# Nanobody substitutions against translation initiation factor IF-1

The target is bacterial translation initiation factor IF-1.

Target sequence: MAKEESFKFKAKVIDCLPGANFKVKLEDNGAIVNGVISGKIRKNNIKILMDDLVEIEISPYDLSKGRITFRYK

Starting nanobody, numbered sequentially: QVQLQESGGGLVQAGGSLRLSCAASGSISSDYIAGWYRQAPGKEREFVAAIFSGDLTLYADSVKGRFTISRDNAKNTVYLQMNSLKPEDTAVYYCAVVLIDSTGGQYWGQGTQVTVSS

The predicted pose of the binder on its target:
Amino acid sequence: MAKEESFKFKAKVIDCLPGANFKVKLEDNGAIVNGVISGKIRKNNIKILMDDLVEIEISPYDLSKGRITFRYK
Amino acid sequence: QVQLQESGGGLVQAGGSLRLSCAASGSISSDYIAGWYRQAPGKEREFVAAIFSGDLTLYADSVKGRFTISRDNAKNTVYLQMNSLKPEDTAVYYCAVVLIDSTGGQYWGQGTQVTVSS
């Protein structure tokens, strides 16, 4: 039984912060969370910009930041 | 700085209800995520519920349908309504707040004991 759970959401980037940190707004409900790019995003040199639509994973055991795992556009 | 104080814990019979409160003191100038966690003796702390901006709520499967998280932003207070309590819900309940800013500051309360007797 896995102890670590995560929730996946589609979100829009609403602020770009220093150090590849972001505020994102979840599309389905309007919630705002902090996000950091995942290693896969960084490894593939994908730039995350204002208004991009992304997938973010949020663990209830670390609500301080979600992981941006995919850029849709 | 943010300080959190839980209240509302106590002894209750199975099937009963309690409402926990988490009052935040200090100025909170940014949006935040709030959550409730619990820890029973000899066990690891586990997630109970979280509430995000826009009133998105998430619950652990063990409490869905019985517990409701809510908040009153005017009072900077987060609530956990616990219904249909079971002995398995016995634990110290902690509230936590995470700021939605570049710091991601995380704050915890001292905990309040909930004891559910059979």
């Amino acid at each position: 039984m896995a102890k670590e759970e995560s929730f996946k959401f589609k979100a829009k980037v609403i602020d770009c912060l220093p150090g590849a940190n972001f505020k994102v707004k979840l599309e389905d409900n309007g919630a705002i969370v902090n996000g950091v790019i995942s290693g896969k995003i960084r490894k593939n040199n994908i730039k995350i910009l204002m208004d991009d639509l992304v997938e973010i994973e949020i663990s209830p055991y670390d609500l301080s930041k979600g992981r941006i795992t995919f850029r849709y556009k | 700085q943010v300080q959190l104080q839980e209240s509302g814990g106590g002894l209750v019979q199975a099937g009963g209800s309690l409402r926990l409160s988490c009052a935040a003191s200090g100025s909170i100038s940014s949006d935040y995520i709030a959550g409730w966690y619990r820890q029973a003796p000899g066990k690891e702390r586990e997630f109970v519920a979280a509430i995000f901006s826009g009133d998105l709520t998430l619950y652990a499967d063990s409490v869905k349908g019985r517990f409701t998280i809510s908040r009153d932003n005017a009072k900077n207070t987060v609530y956990l309504q616990m219904n249909s309590l079971k002995p398995e819900d016995t634990a110290v309940y902690y509230c936590a707040v995470v700021l939605i800013d570049s710091t991601g500051g995380q704050y915890w309360g001292q905990g309040t004991q909930v004891t559910v007797s059979s």

All structures here are predicted, and every binding outcome is calculated from them rather than measured.

## 1. Phe52Ile and Asp101Ala

How does a nanobody with Phe52Ile in CDR2 and Asp101Ala in CDR3 compare with the starting design, the first reference?

Result: It is predicted to bind more weakly, so the reference stays. Phe52 originally rests against target Val33 and Ile58, while Asp101 only grazes target Asn34. The variant cannot be placed reliably, leaving its contacts and each substitution's share unknown.

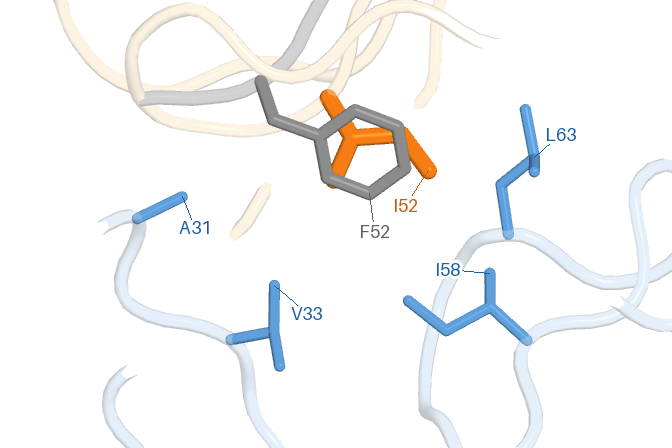
Phe52Ile near target Ala31, Val33, Ile58 and Leu63, with the old side chain gray, the new one orange and target residues blue. These views use one predicted model apiece and draw its polar contacts as dashes; a bond that most other predictions lack is treated as absent in the text.

## 2. Ser53Trp and Leu56Asn

What happens when CDR2 takes Ser53Trp and Leu56Asn?

Result: The variant scores below the reference and is set aside. Ser53 hydrogen-bonds to the backbone of target Ile32, and Leu56 lies against target Phe9 and Asn29. No dependable complex emerges after the change. Tryptophan may crowd the backbone, or polar asparagine may suit Phe9 poorly.

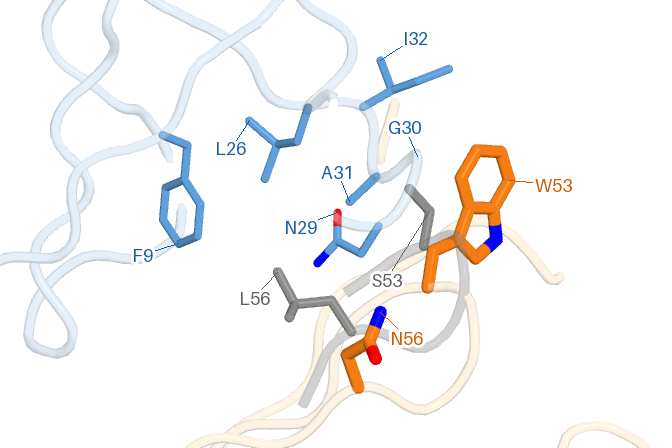
Leu56Asn and Ser53Trp with target Phe9, Asn29 and Ile32.

## 3. Leu56Val

Does Leu56Val alone alter predicted binding?

Result: Predicted affinity is lower, and leucine stays. The variant's placement is uncertain, but valine is shorter and may fail to reach target Phe9 and Asn29. Being hydrophobic is apparently not enough here.

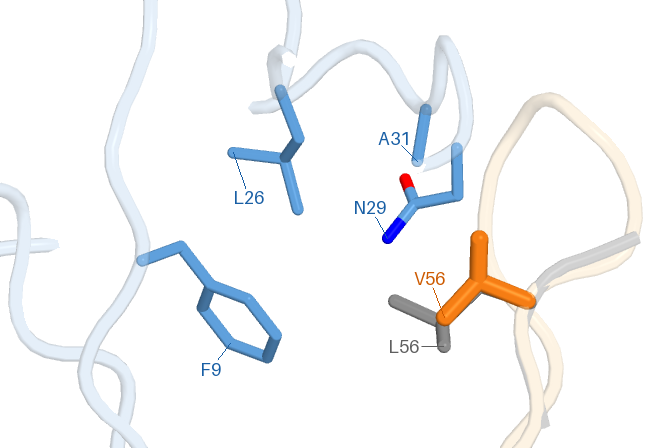
Leu56Val, laid onto the reference pose, near target Phe9, Leu26, Asn29 and Ala31.

## 4. Ile100Phe

How does Ile100Phe in CDR3 fare?

Result: The calculation disfavors it, and the reference stands. Ile100 makes only glancing contact with target Ile32. The phenylalanine variant has no trustworthy pose; perhaps a rigid ring is hard to accommodate beside this strand.

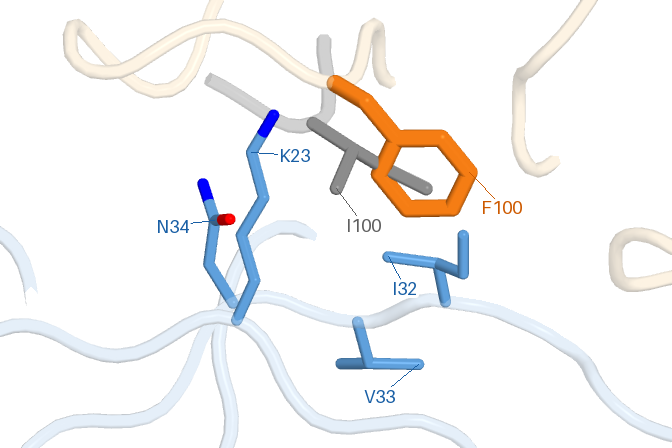
Ile100Phe with target Lys23, Ile32, Val33 and Asn34.

## 5. Ile100Gln

What does Ile100Gln do at the same position?

Result: Predicted binding is essentially unchanged, so isoleucine remains. Glutamine replaces the faint contact with a hydrogen bond to the backbone of target Ile32. That bond may merely repay the cost of taking polar groups out of water.

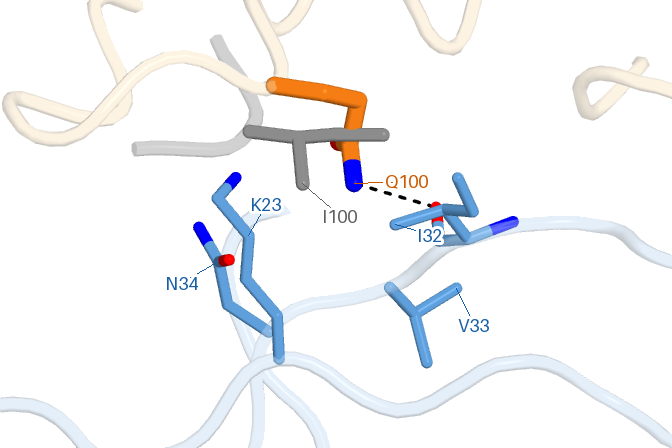
Ile100Gln beside target Lys23, Ile32, Val33 and Asn34.

## 6. Ser53Thr, Leu56Phe and Leu58Ile

What follows from combining Ser53Thr, Leu56Phe and Leu58Ile in CDR2?

Result: The variant is predicted to bind more tightly and becomes the reference. Its partners on the target are the same: Thr53 bonds to the Ile32 backbone, Phe56 meets Phe9 and Asn29, and binder Ile58 meets Phe7. An aromatic pairing with Phe9 or a stiffer loop from the β-branched residues could help, but no substitution can be credited separately.

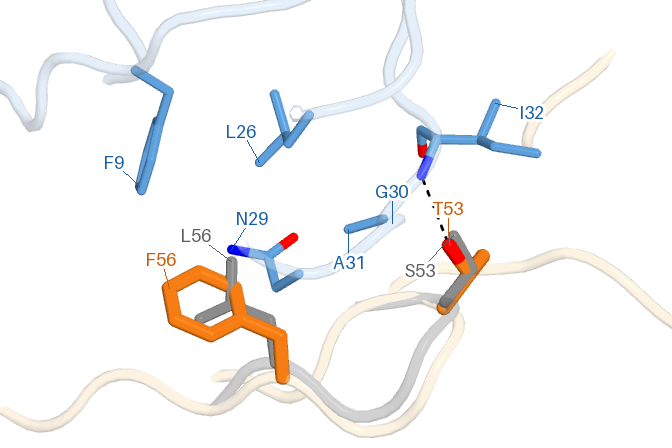
Leu56Phe and Ser53Thr with target Phe9, Asn29 and Ile32.

## 7. Phe52Tyr

What is the effect of adding a hydroxyl through Phe52Tyr?

Result: Predicted affinity is far lower, and phenylalanine is kept. In this reference, Phe52 touches target Ala31 and Val33; tyrosine touches target Val33 and Ile58 instead. Its hydroxyl may be poorly satisfied in these nonpolar surroundings. Binder Asp61 also comes close to target Glu5, a potentially repulsive pairing of negative charges.

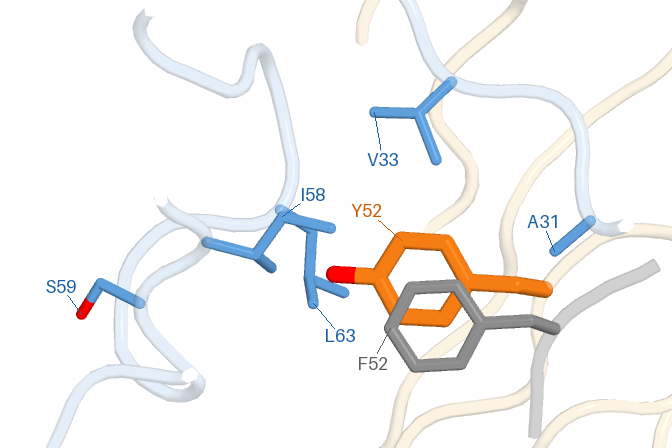
Phe52Tyr among target Ala31, Val33, Ile58, Ser59 and Leu63.

## 8. Thr53Ser and Val98Thr

How do Thr53Ser in CDR2 and Val98Thr in CDR3 perform together?

Result: Predicted binding is reduced, and neither is adopted. Serine preserves the bond to the target's Ile32 backbone, and Thr98, like valine, contacts target Leu63 and Ser64. The contacts therefore do not explain the drop. Losing a methyl at 53 or placing a hydroxyl near Leu63 might contribute.

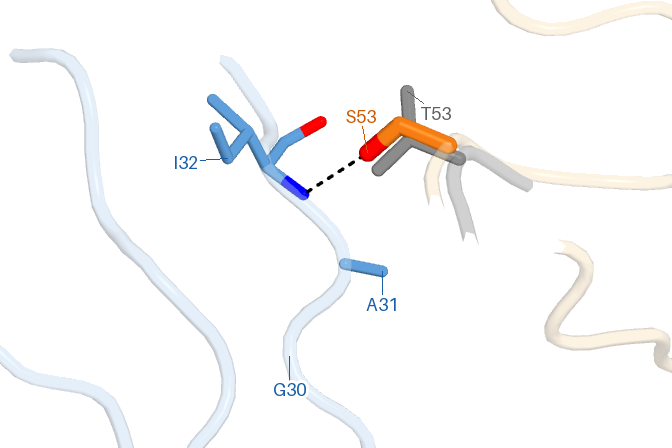
Thr53Ser beside target Gly30, Ala31 and Ile32.

## 9. Ile58Ala

Where does Ile58Ala in the binder's CDR2 leave the design?

Result: It scores far below the reference, which is retained. Alanine still touches target Phe7, but a lone methyl probably covers much less of the ring than isoleucine does. A contact can survive while losing much of its value.

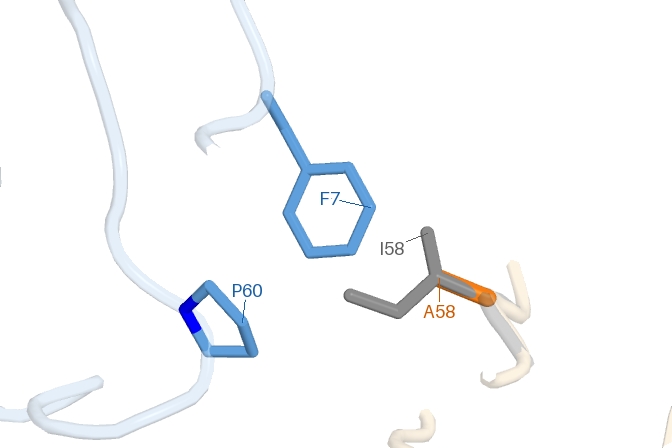
Binder Ile58Ala with target Phe7 and Pro60.

## 10. Ile100Leu and Gly104Val

What comes of pairing Ile100Leu with Gly104Val in CDR3?

Result: Predicted binding is improved, giving a new reference. Ile100 only skims target Lys23, Ile32 and Asn34, whereas Leu100 settles against Ile32 and its backbone hydrogen-bonds to Asn34. Binder Asp101 gains a salt bridge with target Lys23, and binder Gln106 a hydrogen bond to the target's Leu63 backbone.

Neither residue at 104 contacts the target consistently. The loop seems better seated, though either substitution could be responsible.

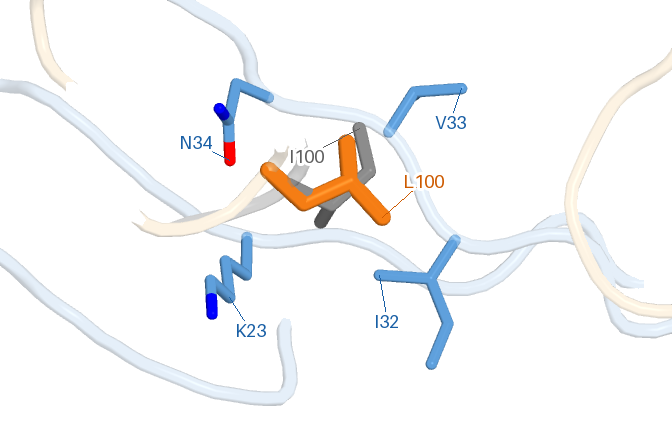
Ile100Leu with target Lys23, Ile32, Val33 and Asn34.

## 11. Ile58Trp

How does the calculation respond to binder Ile58Trp?

Result: The variant scores about level with the reference, so isoleucine stays. Tryptophan extends the contact from target Phe7 to target Phe9, Ile58 and Pro60, and binder Phe52 picks up target Ala31. There is evidently room for bulk, but the contacts do not explain why wider coverage brings no predicted gain.

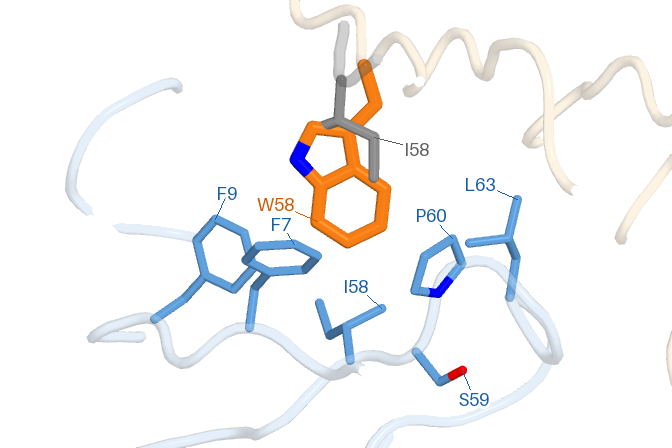
Binder Ile58Trp with target Phe7, Phe9, Ile58 and Pro60.

## 12. Phe56Asp and Val98His

What happens with Phe56Asp in CDR2 and Val98His in CDR3?

Result: The pair is strongly disfavored by the calculation and is dropped. In the reference, Phe56 covers target Phe9, Asn29 and Ala31, and Val98 meets target Leu63 and Ser64. The variant yields no reliable arrangement. A charge beside Phe9 or a larger polar ring beside Leu63 could each be costly.

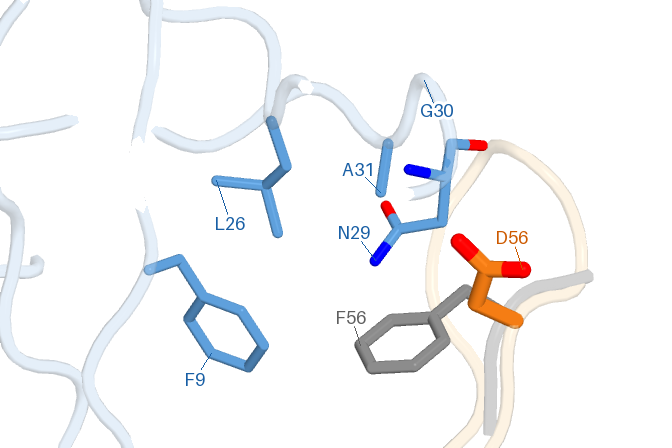
Phe56Asp, laid onto the reference pose, near target Phe9, Asn29 and Ala31.

## 13. Phe52Ile

What does Phe52Ile do on its own in the current reference?

Result: The variant is predicted to bind much more weakly, and Phe52 remains. The ring lies against target Val33 and Ile58, while the isoleucine variant's position is unresolved. Taken with the tyrosine result, this suggests a site that needs both a flat ring and a nonpolar tip.

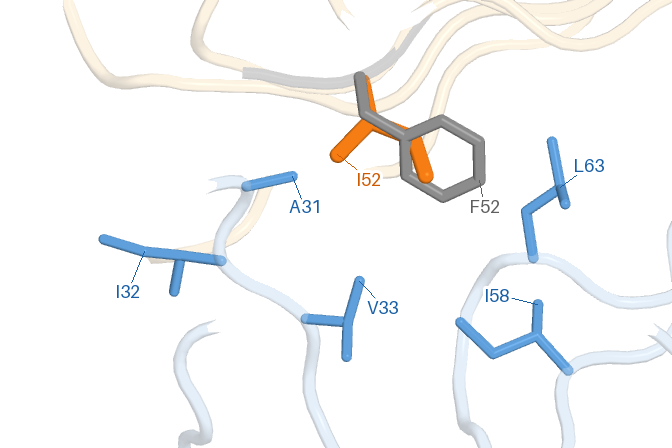
Phe52Ile, laid onto the reference pose, near target Ala31, Val33, Ile58 and Leu63.

## 14. Ala50Leu

How does Ala50Leu in CDR2 affect the prediction?

Result: Predicted affinity is higher, and this variant takes over as the reference. Alanine hardly reaches target Leu63, whereas leucine nestles against both Pro60 and Leu63, probably filling a hydrophobic gap. Framework Phe47 of the binder also gains contact with target Glu5.

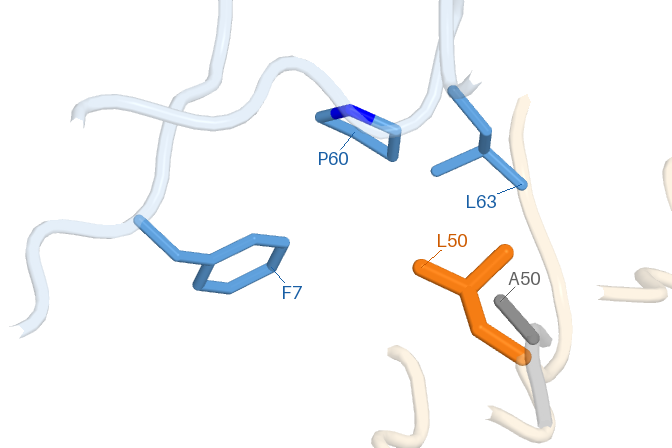
Ala50Leu with target Phe7, Pro60 and Leu63.

## 15. Phe56Leu and Ile58Phe

What if Phe56Leu and Ile58Phe move the aromatic ring along the binder's CDR2?

Result: Predicted binding is greatly reduced, so the reference holds. Leu56 only brushes target Phe9 and Asn29 and loses Ala31. Phe58 adds target Phe9 to the Phe7 contact, while binder Phe47 loses target Glu5. Since tryptophan is tolerated at 58, the missing ring at 56 is the likelier cause, though it is not tested alone.

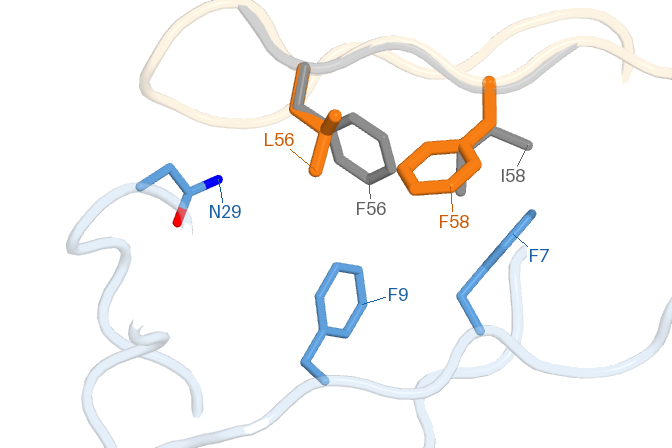
Phe56Leu and Ile58Phe near target Phe7, Phe9 and Asn29, with the old binder laid onto the new pose.

## 16. Thr53Arg and Gln106Asn

How does a variant with Thr53Arg in CDR2 and Gln106Asn in CDR3 compare?

Result: It scores far below the reference and is not kept. Arg53 loses the bond to the target's Ile32 backbone and only skirts target Asn29 through Ile32. The shorter Asn106 loses the bond to the target's Leu63 backbone, retaining faint contact with Leu63 and Ser64.

Binder Ile33, Phe56 and Val98 also lose target Leu63, Ala31 and Ser64, respectively. Both hydrogen bonds may depend on side-chain length, but their effects cannot be separated.

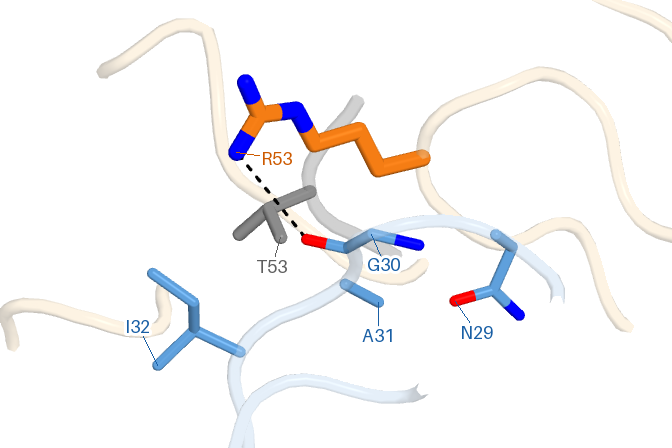
Thr53Arg beside target Asn29, Gly30, Ala31 and Ile32.

## The best design and what the target wants

The best design is variant 14, carrying Ala50Leu, Ser53Thr, Leu56Phe, Leu58Ile, Ile100Leu and Gly104Val. It is predicted to bind far more tightly than the starting nanobody, with a confidently modelled interface.

Final sequence: QVQLQESGGGLVQAGGSLRLSCAASGSISSDYIAGWYRQAPGKEREFVALIFTGDFTIYADSVKGRFTISRDNAKNTVYLQMNSLKPEDTAVYYCAVVLLDSTVGQYWGQGTQVTVSS

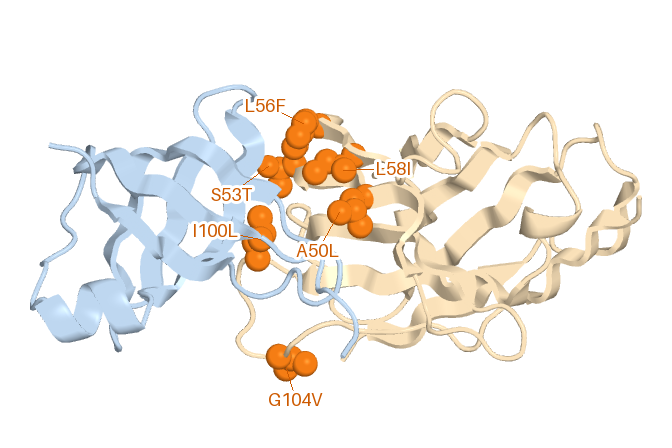
The final complex, with the target pale blue, the binder pale orange and side chains that differ from the start as orange spheres.

The predictions favor nonpolar cover of the target's strands: binder Phe52 against Ala31 and Val33, Phe56 against Phe9, Asn29 and Ala31, and a substantial hydrophobic residue at 58 against Phe7, where isoleucine suffices. At the target's Pro60–Ser64 loop, they favor binder Leu50, alongside Val98 and Ile33. Framework Tyr37 and Phe47, never varied, add contacts and hydrogen bonds at target Pro60 and Tyr61.

The favored design also has well-placed polar links. Compact Thr53 bonds to the target's Ile32 backbone and Gln106 to its Leu63 backbone. Binder Leu100 rests on target Ile32 and bonds through its own backbone to Asn34, while binder Asp101 pairs with target Lys23.

In the binder, the calculations argue against isoleucine or tyrosine at 52, valine at 56, alanine at 58 and phenylalanine at 100. With less certainty, because these appear only in combinations, they also discourage long or bulky residues at 53, polar residues at 56 or 98, and a shorter side chain at 106.